A nanobody against a thioesterase-like protein from Neisseria musculi

The target was a thioesterase-like superfamily protein from Neisseria musculi, or possibly one domain of it: MTRIPIRNYHLDGYGHVNNARYLEFFEEARWNFFGQHRLLPLPEGIILVVARIDIRYLSAAREGQTLAVDTRVRAASERRVMLEQTARCAENGRAAAQAAVTLASVCAESGAAADLPFEFAALLSRQLYRQPAAQACADNKTI

The starting binder was a nanobody (VHH): DVQLQASGGGSVQAGGSLRLSCVASQNISDIEVAGWYRQVPGSQRERVALIADLLRMYAGSVEGRFTISRDNAKNSIYLQMNNLKPEDSAVYYCRANSSSQYWGQGTQVTVSS

Predicted complex (target, then binder):
């Protein structure tokens, strides 16, 4: 969980957090998430780079509010890590933005695609997030 | 260190199926990550599939055709290989745990056209 106090320099001309600021907030949250879980650095000269971000803007955030940014691992493949990130207003619990982030595993020297290291997959699996609604429905007897 | 024994290889025609098994010498529930690798003589081993908890990872050349799984009750890790191609011919090895360097013996898979 990364907490970001909203300041006036975050705002656009309408008094709302500028849409581009969310990309910066999500990046800070990813660094904190990987640091907290000791997921970096990757061995063998491999780095993770952002290949794609799909972002949805859900509600406005304003000066004086605090965004709580949550980062979760949704999936991984041979050379990709899929994250879900949600920025919520801490004061009212409303989601301000949500992003699906694709990270690509590459060799830092060559830039070529590289397999996720074996040991990294073990660490990453500890952070795996299932879709709670699908899991909850599987166990729920209500019709 | 966990010792693993791979088996289930053999000869099969292209389009056929095989199921490889990897039996652990210790309780497999202590294994956080396991994988299948393959090697053609003169080449380096390549990773084919990896399982870590709910994560399943596959090489692009086998995705959709191979399935990795584990069965804690049988202390085993499996590789189901469907729609086999001559290019899948190799010695297959299994590996466990992030710090393990023990490969165990491999099992030969031969796919004829």
């Amino acid at each position: 969980m990364t907490r970001i106090p909203i300041r006036n320099y975050h705002l656009d001309g309408y008094g709302h957090v500028n849409n581009a600021r969310y990309l910066e907030f999500f990046e800070e949250a990813r660094w904190n998430f990987f640091g907290q879980h000791r997921l970096l650095p990757l061995p063998e000269g491999i780095i993770l780079v952002v290949a794609r971000i799909d972002i949805r803007y859900l509600s406005a955030a304003r000066e004086g509010q605090t965004l709580a940014v949550d980062t979760r691992v949704r999936a991984a493949s041979e050379r990709r890590v899929m994250l879900e990130q949600t920025a919520r207003c801490a004061e009212n619990g409303r989601a301000a933005a949500q992003a699906a982030v694709t990270l690509a595993s590459v060799c830092a020297e060559s830039g070529a695609a590289a397999d996720l290291p074996f040991e990294f997959a073990a660490l990453l699996s500890r952070q795996l997030y299932r879709q709670p609604a699908a899991q909850a429905c599987a166990d729920n007897k209500t019709i | 260190d966990v010792q693993l024994q791979a088996s289930g290889g053999g000869s099969v025609q292209a389009g056929g199926s095989l199921r490889l098994s990897c039996v652990a010498s210790q309780n497999i529930s202590d294994i956080e990550v396991a994988g299948w690798y393959r090697q053609v003589p003169g080449s380096q081993r390549e990773r084919v599939a990896l399982i870590a908890d709910l994560l399943r990872m596959y090489a692009g050349s086998v995705e959709g055709r191979f399935t990795i799984s584990r069965d804690n009750a049988k202390n085993s890790i499996y590789l189901q290989m469907n729609n086999l191609k001559p290019e899948d011919s190799a010695v297959y090895y299994c590996r466990a745990n992030s710090s393990s360097q023990y490969w165990g013996q491999g099992t030969q898979v031969t796919v004829s056209s």

The site lay along a helix of the target bearing Phe118, Glu119, Ala121, Ala122, Ser125 and Arg126. Around it were the target's strand residues Ala76 and Ser77 and its loop residues Glu78, Asp115, Leu116, Pro117, Leu128 and Arg130. Numbering ran sequentially along each chain, not by an antibody scheme.

Every structure and outcome here came from a prediction model, and none was measured at the bench. Each mutant was made by editing the reference, meaning the best nanobody up to that point, and was then compared with it.

1. Asn97→Ile underperformed the starting design in silico and was dropped. This CDR3 edit replaced a polar amide with a branched hydrocarbon, but neither nanobody could be placed reliably on the target, so no contacts explained the loss.

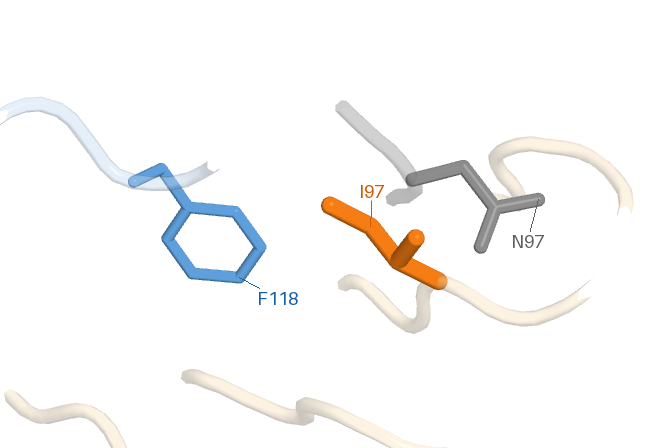
Asn97→Ile is shown near target Phe118, with the old side chain in gray, the new one in orange and the target in blue. Only one of the repeated predictions is pictured each time, with dashes for its possible hydrogen bonds; the description keeps to bonds found in a majority of the models.

2. Asp53→Asn left predicted affinity about where it was. Removing this CDR2 charge while preserving the side chain's shape still gave no dependable binding mode, and the starting design remained the reference.

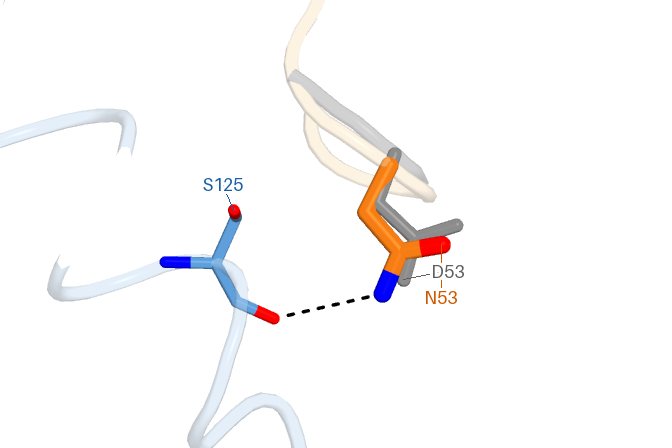
Asp53→Asn is shown with target Ser125.

3. With Gln101→Asn, the modelled interaction got stronger. The nanobody now took up a defined position, in which Asn101 of CDR3 hydrogen-bonded to target Glu119. An amide one methylene shorter may have been better placed to meet that carboxylate, though there was no reliable earlier geometry for comparison. This mutant became the reference.

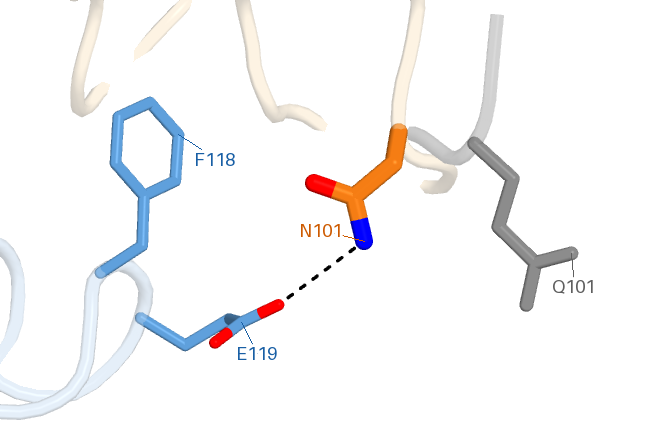
Gln101→Asn is shown with target Phe118 and Glu119.

4. Ala34→Ile sharply decreased predicted affinity. Ala34, in CDR1, had only grazed target Phe118, yet with isoleucine the whole docking became uncertain. A side chain that branches right beside the backbone may have crowded the nanobody's own structure. Alanine stayed.

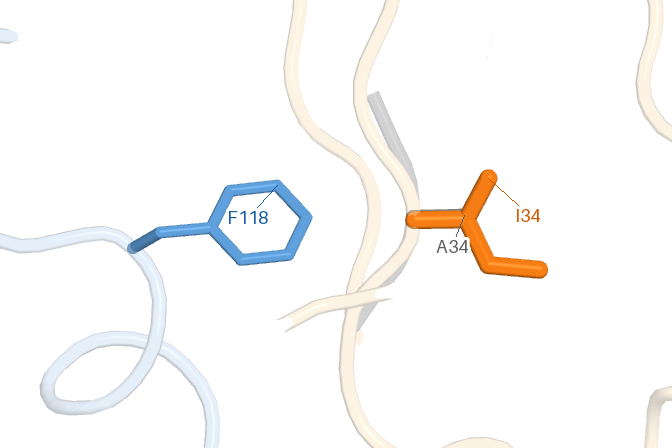
Ala34→Ile is shown with target Phe118, the mutant overlaid on the reference's pose.

5. Val33→Ala outperformed the reference in silico and was carried forward. At this CDR1 position, alanine lay against target Phe118 and Ala122 just as valine had. The differences were in CDR2, where binder Met57 reached target Ala121, binder Ala52 and Leu55 left it, and Leu55 picked up target Leu128. Trimming two methyl groups plausibly let the nanobody settle differently against the helix.

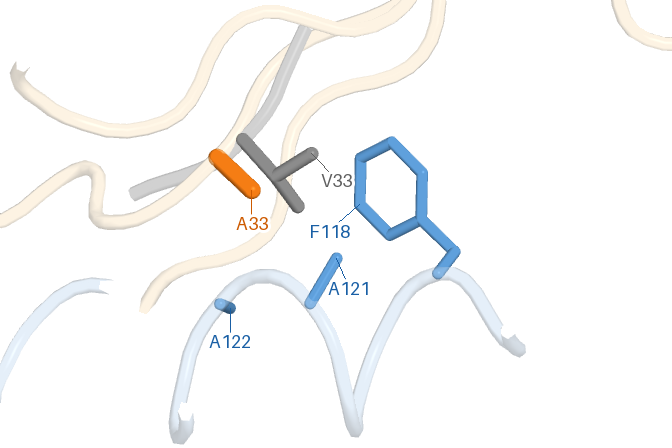
Val33→Ala is shown with target Phe118, Ala121 and Ala122.

6. Met57→Ile + Asn97→Leu increased predicted affinity, and both edits were kept. In CDR2, Ile57 preserved methionine's contacts with target Ala76, Ser77 and Glu78 but gave up target Ala121. In CDR3, Leu97 rested against target Phe118 and Glu119, where asparagine had reached only the ring. Binder Leu55 returned from target Leu128 to target Ala121, while target Glu78 lost a salt bridge to binder Arg47 and gained a hydrogen bond with the backbone of binder Gly60. Leucine seemed a natural cover for an aromatic ring, but neither edit was tested alone.

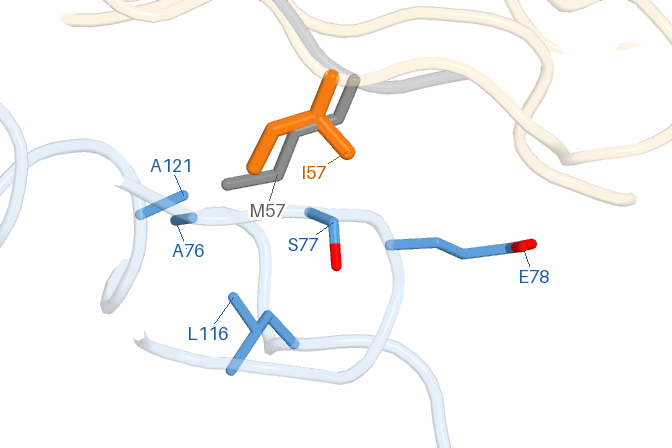
Met57→Ile is shown with target Ala76, Ser77, Glu78, Leu116 and Ala121.

7. Leu50→Asn weakened the modelled interaction and was discarded. Leu50 of CDR2 had spanned target Phe118 and Ala121, whereas asparagine held only the former. Framework Arg47 gained a hydrogen bond to the backbone of target Glu78 and a contact with target Asp115, which apparently did not make up for putting an amide on a nonpolar patch.

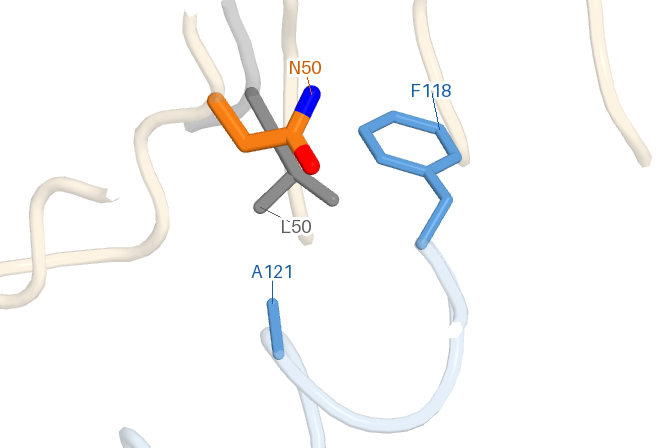
Leu50→Asn is shown with target Phe118 and Ala121.

8. Ala34→Met performed on a par with the reference in silico and was not adopted. Like alanine, methionine only brushed target Phe118. That this long, flexible side chain was tolerated suggested that isoleucine's trouble had been shape more than size.

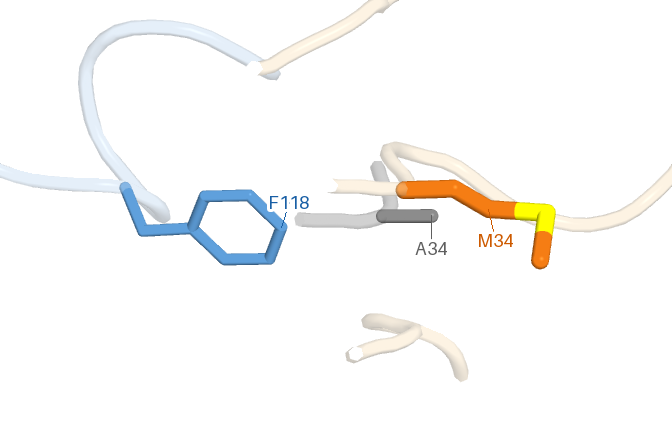
Ala34→Met is shown with target Phe118.

9. After Leu55→Tyr, the modelled interaction was far weaker. Leu55 of CDR2 had nestled among target Ala76, Ala121 and Ser125, where strand and helix meet, and the tyrosine mutant had no trustworthy placement. The larger, rigid ring and its hydroxyl probably did not fit among those small residues. Leucine was retained.

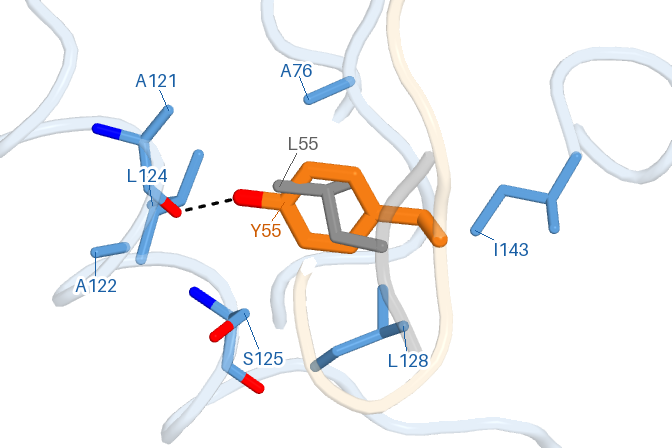
Leu55→Tyr is shown with surrounding target residues, including Ala76, Ala121, Ser125 and Leu128.

10. Ser98→Lys raised predicted affinity and joined the reference. Neither side chain at this CDR3 position touched the target consistently, so the contacts did not explain the gain. An effect on loop conformation or overall charge was possible.

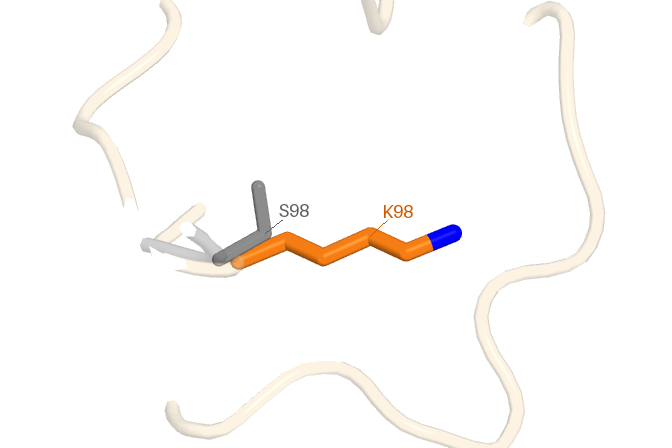
Ser98→Lys is shown with no target residue near enough to draw.

11. Leu97→Ile underperformed in silico by a wide margin, and leucine stayed. Both isomers contacted target Phe118 and Glu119, so no lost partner accounted for the drop. Moving the branch closer to the backbone may have strained CDR3 or spoiled the fit over the ring, an idea consistent with isoleucine's showing in the first mutant.

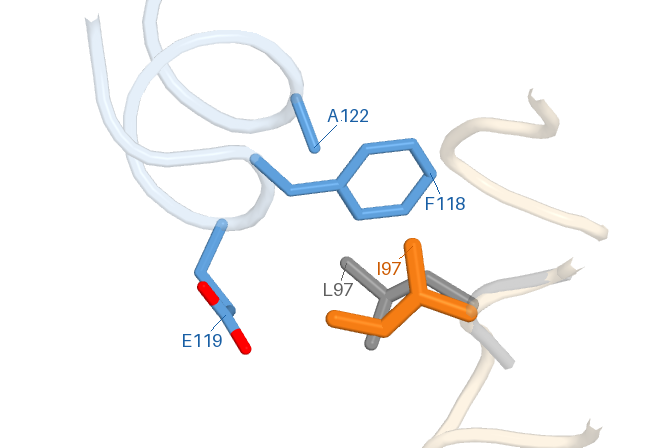
Leu97→Ile is shown with target Phe118, Glu119 and Ala122, the reference overlaid on the mutant's pose.

12. With Ala34→Lys + Leu50→Thr, predicted affinity decreased steeply. Lys34 remained at the fringe of target Phe118, as alanine had. Thr50 kept that ring but lost target Ala121, and binder Leu55 gained target Leu124. The loss at position 50 echoed the asparagine mutant and suggested a need for leucine's nonpolar reach, although the new charge at 34 could also have contributed. Neither edit was kept.

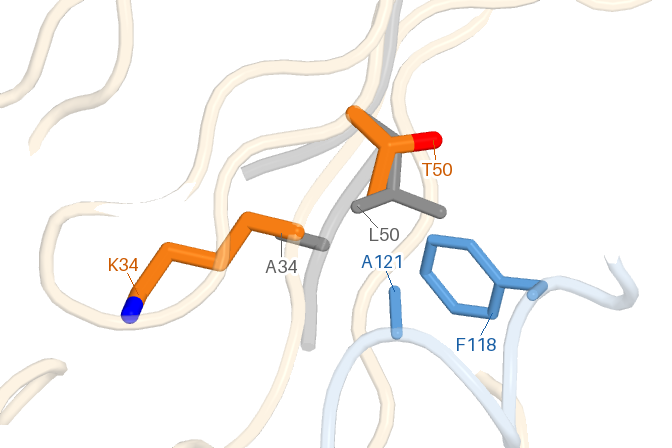
Ala34→Lys + Leu50→Thr is shown with target Phe118 and Ala121.

13. Asp53→Glu + Arg56→Gly + Tyr58→Asp + Leu97→Pro made the modelled interaction much weaker, and all four edits were dropped. The three CDR2 residues had made only glancing contact with target Ser125, Ala76 and Glu78, respectively, whereas Leu97 had sat against target Phe118 and Glu119. The mutant could not be docked with confidence. Proline, which shortens the side chain and constrains the backbone, was the obvious suspect, but its effect was not isolated.

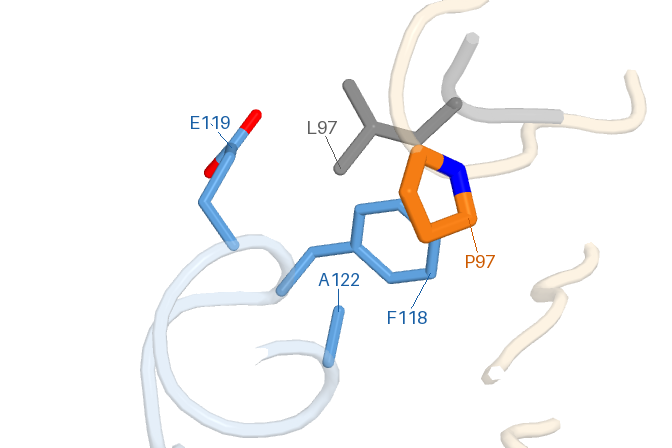
Leu97→Pro is shown with target Phe118, Glu119 and Ala122.

14. Ala34→Met + Asp53→Gly + Leu54→Asp + Arg56→Ile outperformed the reference in silico and replaced it. Leu54 of CDR2 had scarcely reached target Leu128, whereas Asp54 lay against target Arg130 and formed a salt bridge with it. Binder positions 34, 53 and 56 kept their marginal contacts with target Phe118, Ser125 and Ala76, respectively. Trading an underused hydrophobe for a charge pair was a plausible explanation, though the gain belonged to the four edits together.

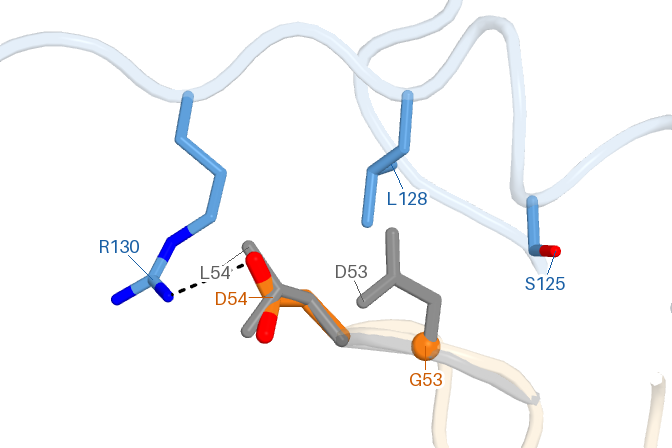
Asp53→Gly + Leu54→Asp is shown with target Ser125, Leu128 and Arg130.

15. Gly35→Ser + Leu97→Ile lowered predicted affinity, and the reference stood. Ser35 of CDR1 leaned on target Phe118, which glycine had hardly touched, and Ile97 kept leucine's contacts with target Phe118 and Glu119. Isoleucine had already been costly alone and was the likelier cause. Whether serine softened the loss was unclear, since the reference had changed in between.

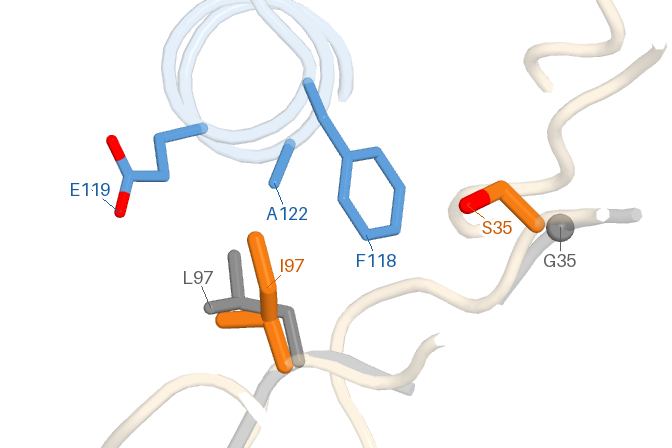
Gly35→Ser + Leu97→Ile is shown with target Phe118, Glu119 and Ala122.

16. Gly53→Leu made no appreciable difference to the modelled interaction, so glycine remained. Leucine lay against target Ser125 and Arg126, where glycine had only skimmed the serine. Covering these polar side chains with hydrocarbon presumably earned little.

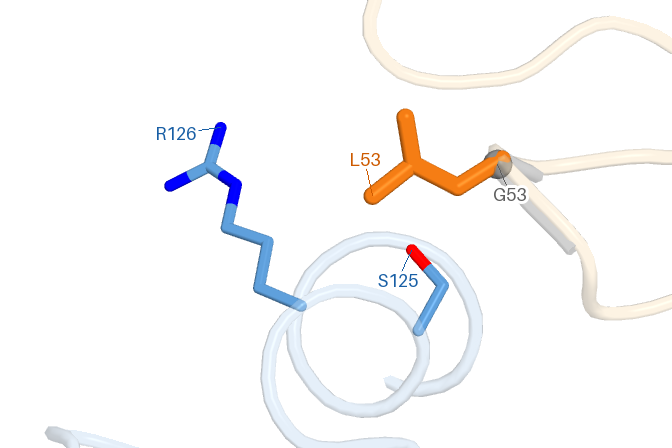
Gly53→Leu is shown with target Ser125 and Arg126.

17. Ala33→Leu + Asp54→Arg + Ile57→Ala + Tyr58→Arg greatly underperformed in silico, and none of the edits was kept. No convincing binding mode remained. Leu33 added bulk where alanine had met target Phe118 and Ala122, and Arg54 reversed the charge that had paired with target Arg130. Ala57 removed most of a side chain that had covered target Ala76, Ser77 and Glu78, while Arg58 replaced a tyrosine at the edge of that glutamate. The first three all looked unfavorable, but their effects could not be separated.

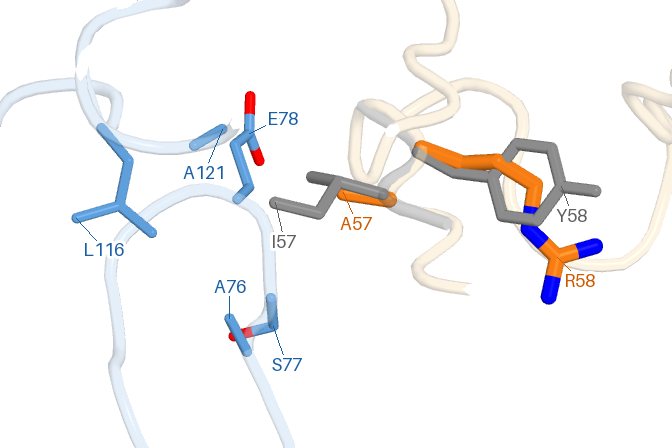
Ile57→Ala + Tyr58→Arg is shown with target Ala76, Ser77, Glu78, Leu116 and Ala121, the mutant overlaid on the reference's pose.

18. Glu32→Asp + Ile57→Lys caused a large decrease in predicted affinity and was set aside. Glu32 of CDR1 had formed a salt bridge with target Arg126, and Ile57 had lain across target Ala76, Ser77 and Glu78. The mutant's position on the target was unresolved. Aspartate may have been too short for the bridge, lysine may have suited that snug patch poorly despite the nearby glutamate, or both.

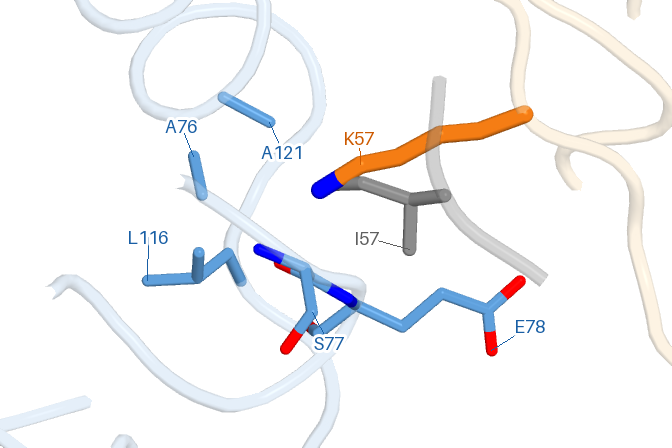
Ile57→Lys is shown with target Ala76, Ser77, Glu78, Leu116 and Ala121.

The best design overall was mutant 14, which far outperformed the start in silico and had a confidently modelled interface. It carried Val33→Ala + Ala34→Met + Asp53→Gly + Leu54→Asp + Arg56→Ile + Met57→Ile + Asn97→Leu + Ser98→Lys + Gln101→Asn.

Its sequence was: DVQLQASGGGSVQAGGSLRLSCVASQNISDIEAMGWYRQVPGSQRERVALIAGDLIIYAGSVEGRFTISRDNAKNSIYLQMNNLKPEDSAVYYCRALKSSNYWGQGTQVTVSS

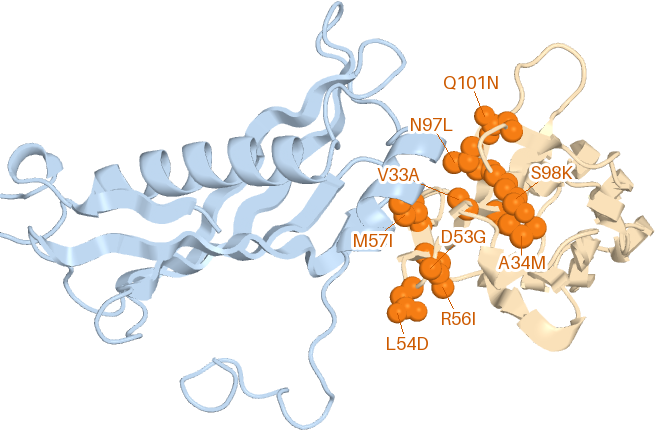
The final complex is shown with the target in pale blue, the nanobody in pale orange and the side chains that differ from the start as orange spheres.

Against this target, the predictions favored a nonpolar core built from aliphatic side chains of particular shapes. Binder Ala33, Leu50 and Leu97 gathered around target Phe118, while binder Leu55 and Ile57 extended the interface from the helix onto the neighboring strand. Position 33 did best when small, and leucine was the best residue tried at 50, 55 and 97.

Around that core, the predictions favored complementary charges and hydrogen bonds. Acidic Glu32 and Asp54 of the binder met target Arg126 and Arg130, respectively. Binder Arg95 lay against target Phe118 and formed a salt bridge with target Glu119, which also took a hydrogen bond from binder Asn101. In the framework, Arg47 hydrogen-bonded to the backbone of target Leu116, and the backbone of Gly60 to target Glu78. Lysine was preferred at binder position 98 without any evident partner.

The binder edits to avoid, by these predictions, were isoleucine at 34 or 97, a small polar residue at 50 and tyrosine at 55. Proline at 97, bulk at 33, a shorter acid at 32, a positive charge at 54, and alanine or lysine at 57 were also suspect, although they were tried only alongside other edits.